User: The target is FMN dependent NADH:quinone oxidoreductase.

Target sequence: MTQQNILLVNSSGRFEGSVTRQLSQLIVEQLKVGADNSNLVTRELTEGLPFINEEWIGATFTPVENRNQAQKHVLEFSDELVNELQLADTIVIASPIYNFSIPAVLKAWIDLTARAQLTFKYTENGPIGLIENKKIYVAIASGGVPIGSAMDFASPYLKQALGFIGLTDVTIVDASSINLAGDKNEKVAKAQIAELLEPVKSGEQESN

Starting minibinder sequence: MKVFRIWSDDPEEHKRRHREAFRYAREKALSNGLTEDAAELFFAYIVMVSQGVVTPEDLERAYQEMLENK

All structures and binding outcomes here are computed predictions, not measurements.

What does swapping the binder's methionine 48 to leucine do to affinity?

Expert: It raises predicted affinity. On binder helix 2, Met48 rests against target Ile57 and Phe61, while leucine reaches only Phe61. The contacts alone don't explain the gain, though a less flexible hydrophobic side chain may cost less to hold in place. Leu48 joins the baseline.

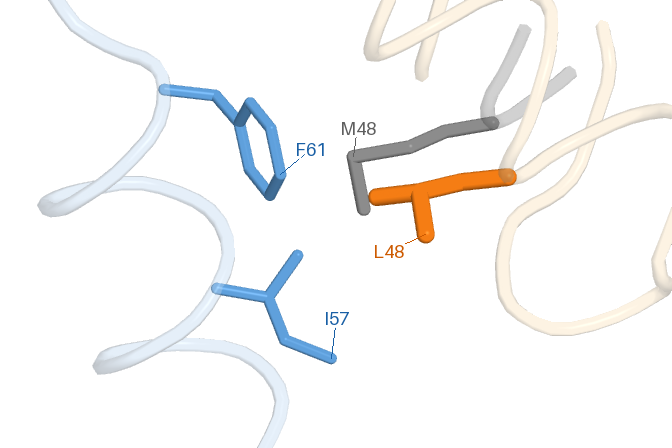
Methionine 48 to leucine, with the old side chain gray, the new one orange, and target Ile57 and Phe61 blue. Throughout, dashed lines are the polar contacts of just the one model drawn; the text goes by what most predictions agree on, which may be fewer bonds.

User: What is the expected outcome of leucine 41 to histidine?

Expert: Probably diminished binding. Leu41, on helix 2, lies against target Phe61, Pro63 and Gln117. Histidine keeps these and adds Thr62, but binder Asp37 loses its backbone hydrogen bond to target Gln117 and nears the like-charged target Glu65. Binder Phe22 also parts from target Tyr122. The polar ring may shift how the binder sits, and Leu41 stays.

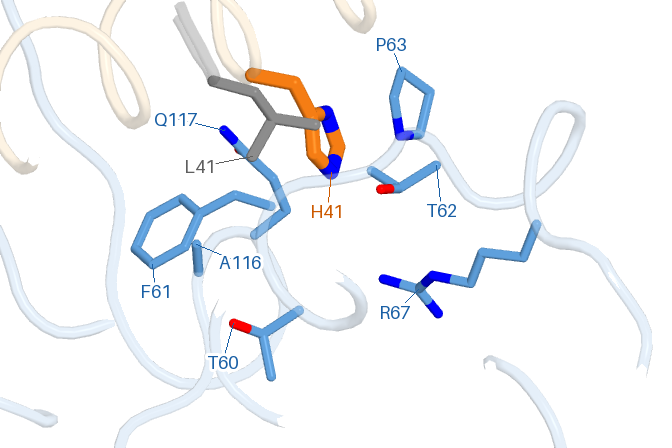
Leucine 41 to histidine, among target residues including Phe61, Thr62, Pro63 and Gln117.

User: If aspartate 9 were swapped to alanine, would binding suffer?

Expert: No, it is predicted to hold steady. Neither residue makes lasting contact with the target from this binder loop, which likely explains the indifference. The baseline keeps Asp9.

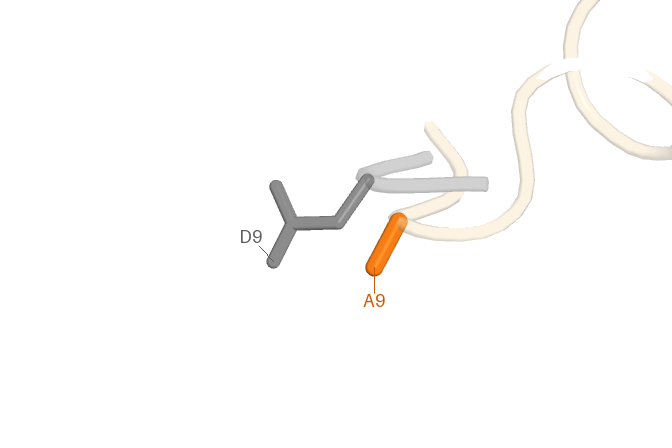
Aspartate 9 to alanine, with no target residue near enough to draw.

User: What does phenylalanine 22 to lysine do to affinity?

Expert: It sharply reduces predicted affinity. Phe22, on helix 1, lies across target Tyr122, Thr123 and Glu124. With lysine, the binder cannot be placed reliably, so there are no new contacts to read. A flexible, charged chain presumably cannot replace the broad ring, even with a target glutamate nearby. Phe22 stays.

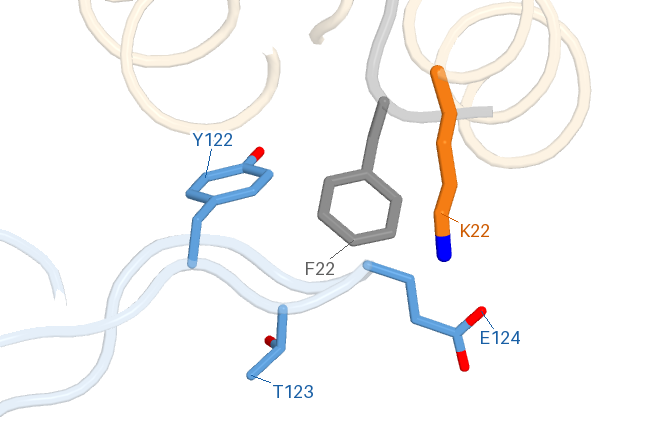
Phenylalanine 22 to lysine, beside target Tyr122, Thr123 and Glu124.

User: What outcome is expected from alanine 62 to lysine?

Expert: Probably improved binding. Ala62, on helix 3, has no stable contact with the target. Lysine hydrogen bonds to the backbone of target Gly58 and to target Thr62, so its length seems to bring a donor to polar groups that alanine cannot reach. Lys62 joins Leu48 in the baseline.

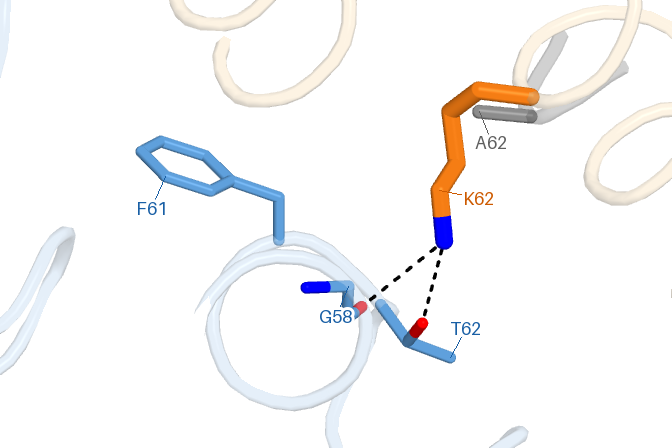
Alanine 62 to lysine, beside target Gly58, Phe61 and Thr62.

User: Would binding suffer in a trial of phenylalanine 43 to alanine?

Expert: Yes, it is predicted to suffer badly. Phe43, on helix 2, presses against target Tyr122, and the alanine variant has no dependable bound arrangement. Removing the ring probably leaves a gap at the interface, and it might also loosen the binder's own fold. Phe43 stays.

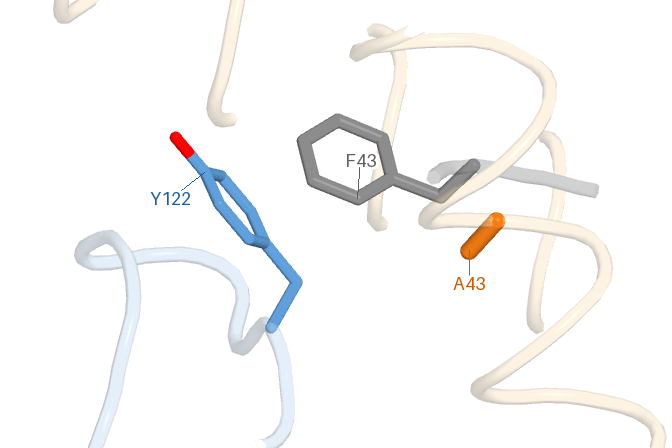
Phenylalanine 43 to alanine, beside target Tyr122.

User: What does phenylalanine 43 to tyrosine do to affinity?

Expert: It greatly lowers modelled affinity. Tyrosine still meets target Tyr122, but binder His18 loses its contact with that residue and its hydrogen bonds to the backbone of target Thr123 and Gly126. The added hydroxyl may crowd this patch and displace the histidine, so even a conservative swap can be costly. The baseline keeps Phe43.

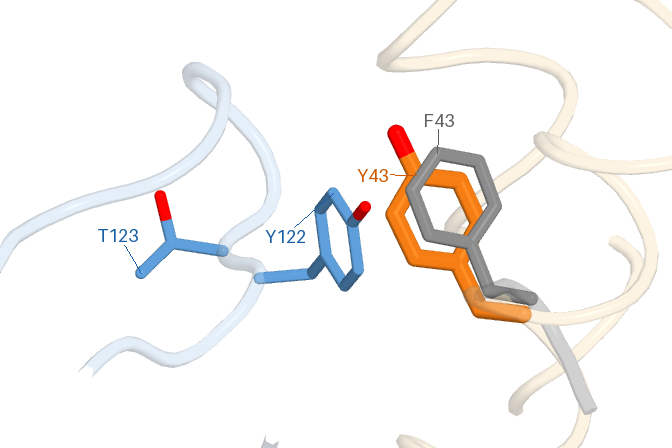
Phenylalanine 43 to tyrosine, beside target Tyr122 and Thr123.

User: What should I expect from glutamate 40 to leucine?

Expert: Much weaker predicted binding. Glu40, on helix 2, touches target Gln117 and Lys121 and hydrogen bonds to Gln117 and the backbone of target Tyr122. Leucine only leans on Gln117, and binder Asp37 loses both its packing and its backbone hydrogen bond there. This spot appears to need a polar side chain, and Glu40 stays.

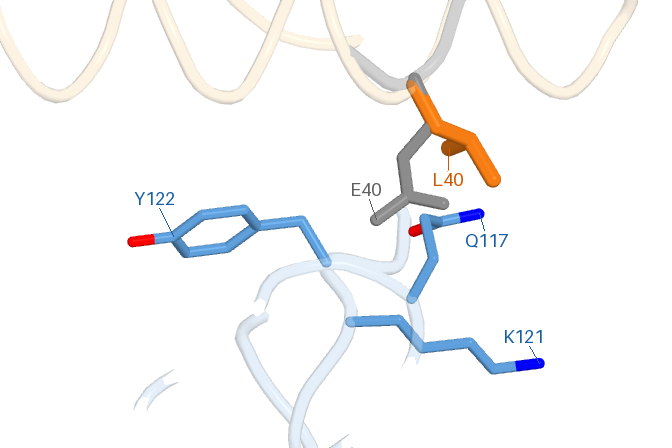
Glutamate 40 to leucine, beside target Gln117, Lys121 and Tyr122.

User: If phenylalanine 22 were swapped to isoleucine, would binding suffer?

Expert: Yes, severely, according to the prediction. Isoleucine touches target Tyr122, Thr123 and Glu124 just as phenylalanine does, and binder Asp37 merely stops resting on target Gln117. That hardly explains so large a drop. Together with the lysine trial, it suggests that the flat ring matters and hydrophobicity alone is not enough. Phe22 stays.

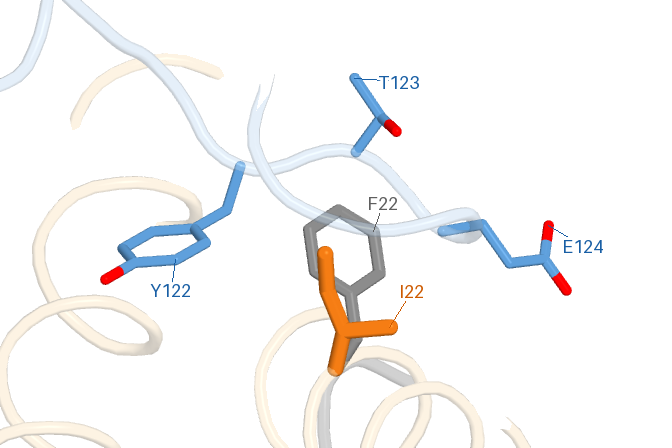
Phenylalanine 22 to isoleucine, beside target Tyr122, Thr123 and Glu124.

User: What do asparagine 32 to aspartate and methionine 66 to tyrosine do to affinity together?

Expert: They raise predicted affinity. Position 32, on helix 1, has no lasting target contact either way. On helix 3, Met66 only grazes target Phe61, whereas tyrosine hydrogen bonds to its backbone and lies against target Pro63. Binder Lys62 also settles onto Phe61, although binder Asp37 and Glu40 lose packing against target Gln117, and Glu40 against target Lys121. The contacts point toward the tyrosine, but this trial cannot separate the swaps. Both enter the baseline.

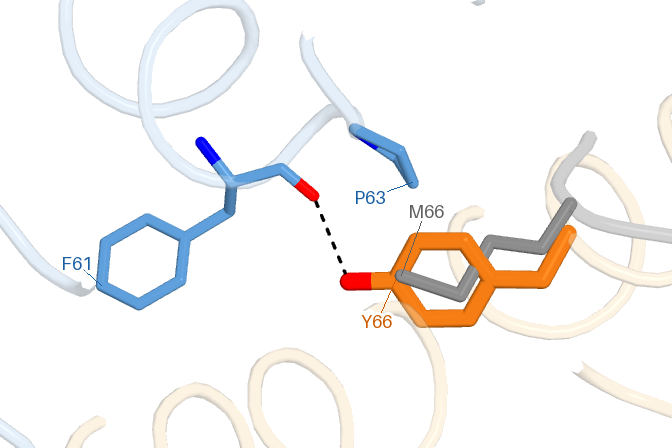
Methionine 66 to tyrosine, beside target Phe61 and Pro63.

User: What is the expected outcome of arginine 19 to lysine?

Expert: Probably unchanged binding. Arg19, on helix 1, touches target Glu124 and hydrogen bonds to target Asn125. Lysine keeps only the Glu124 contact, and binder Arg23 stops packing against that glutamate. The lost interactions seem to contribute little. The baseline keeps Arg19.

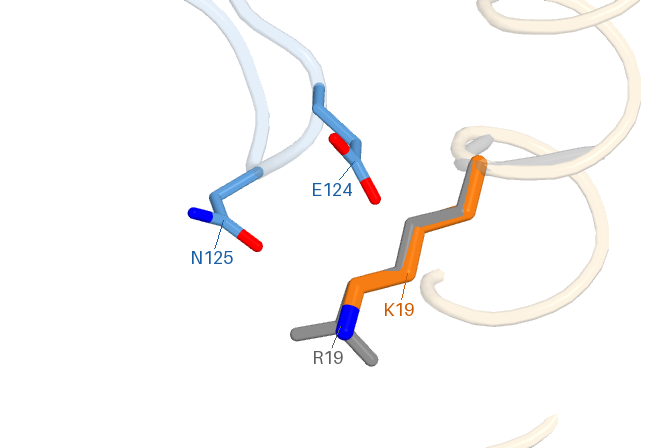
Arginine 19 to lysine, beside target Glu124 and Asn125.

User: Would binding suffer with both leucine 41 to glycine and alanine 44 to tyrosine?

Expert: Yes, predicted binding falls steeply. Both sit on helix 2. Glycine gives up leucine's contacts with target Phe61, Thr62, Pro63 and Gln117. Tyrosine keeps alanine's contacts with target Phe61 and Tyr122 and adds Phe120, while binder Asp37 loses its backbone hydrogen bond to Gln117. Lost packing, a helix weakened by glycine or crowding by tyrosine could each be responsible. Neither swap is kept.

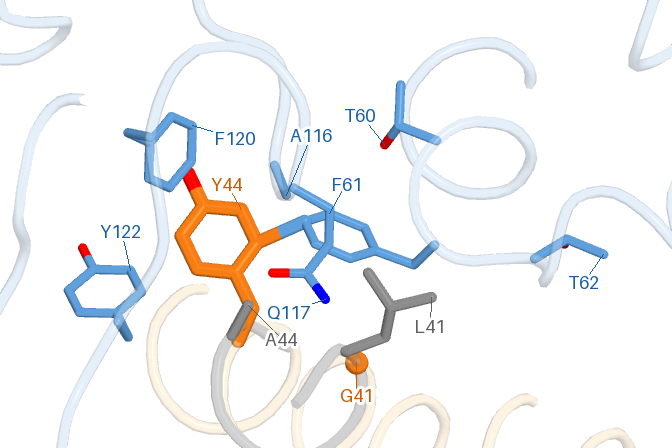
Leucine 41 to glycine and alanine 44 to tyrosine, among target residues including Phe61, Gln117, Phe120 and Tyr122.

User: What does lysine 70 to alanine do to affinity?

Expert: It leaves predicted affinity about the same. This is the binder's terminal loop residue, and neither side chain engages the target consistently, so there is probably little to gain or lose. Lys70 stays.

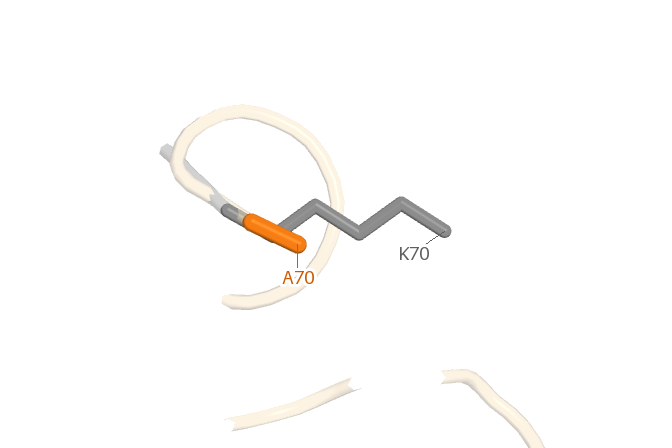
Lysine 70 to alanine, with no target residue near enough to draw.

User: What outcome is expected from alanine 38 to glutamine?

Expert: Probably little change in binding. Ala38, on helix 2, just brushes target Pro63, and glutamine brushes target Pro63 and Asn66. The position seems to lie at the rim, where a longer side chain fits without gaining a grip. Ala38 stays.

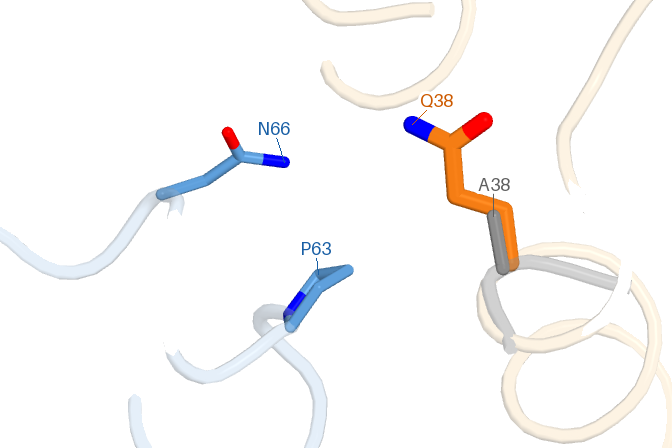
Alanine 38 to glutamine, beside target Pro63 and Asn66.

User: If alanine 44 were swapped to valine, would binding suffer?

Expert: Yes, it is predicted to weaken. Both residues sit against target Phe61 and Tyr122, but with valine, binder Lys62 loses its packing against Phe61. The branched side chain may be too bulky for this space, which would also fit the trial that included tyrosine here. Ala44 stays.

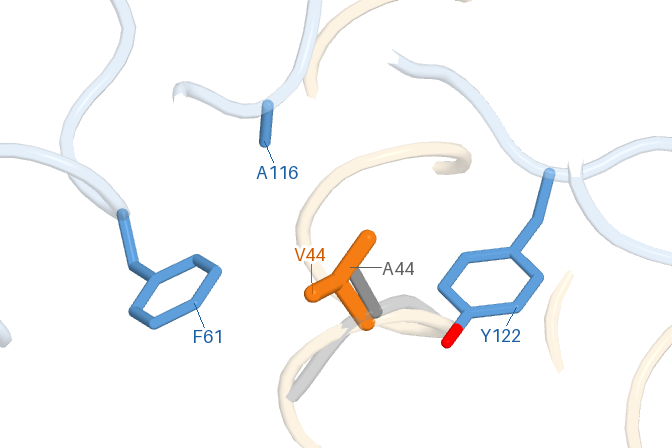
Alanine 44 to valine, beside target Phe61, Ala116 and Tyr122.

User: What does tyrosine 66 to methionine do to affinity?

Expert: It reduces predicted affinity. The hydrogen bond to the backbone of target Phe61 and the contact with target Pro63 disappear, leaving methionine skimming Phe61. Binder Lys62 no longer rests on Phe61 either. Because binder Asp32 is still present, this trial isolates the tyrosine and supports a benefit of its own. Tyr66 stays.

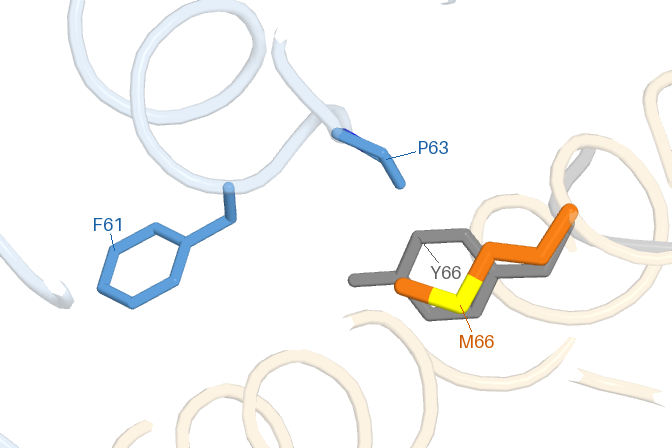
Tyrosine 66 to methionine, beside target Phe61 and Pro63.

User: Which design is best overall?

Expert: The baseline carrying methionine 48 to leucine, alanine 62 to lysine, asparagine 32 to aspartate and methionine 66 to tyrosine. It is predicted to bind far better than the starting design, with a confidently modelled interface.

Final sequence: MKVFRIWSDDPEEHKRRHREAFRYAREKALSDGLTEDAAELFFAYIVLVSQGVVTPEDLERKYQEYLENK

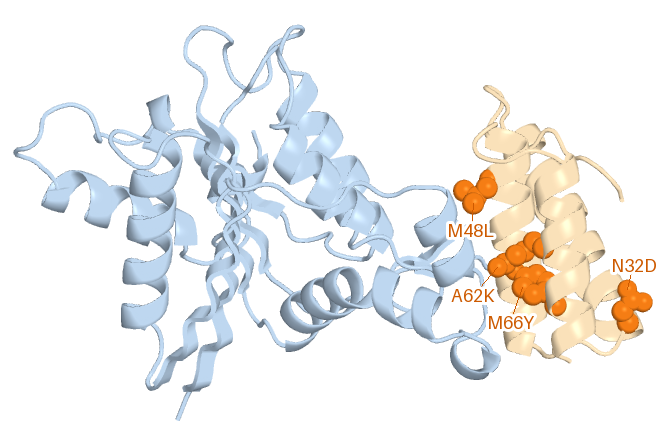
The whole final complex, with the target pale blue, the binder pale orange and the side chains that differ from the start as orange spheres.

User: What does this target want from a binder?

Expert: The predictions favor a close fit around target Phe61 and Tyr122. On the Tyr122 side, they favor phenylalanine at binder positions 22 and 43, with binder His18 free to hydrogen bond to the target backbone. Binder position 44 meets both target rings and does best as a small alanine, while position 40 suits a hydrogen-bonding glutamate beside target Gln117.

On the Phe61 side, they favor leucines at binder positions 41 and 48, plus helix 3 side chains that both pack and hydrogen bond, namely lysine at 62 and tyrosine at 66.

They argue against losing the ring at binder position 22 or 43, adding a hydroxyl at 43, enlarging 44, and placing histidine at 41 or leucine at 40. The swaps tried at binder positions 9, 19, 38 and 70 make little predicted difference.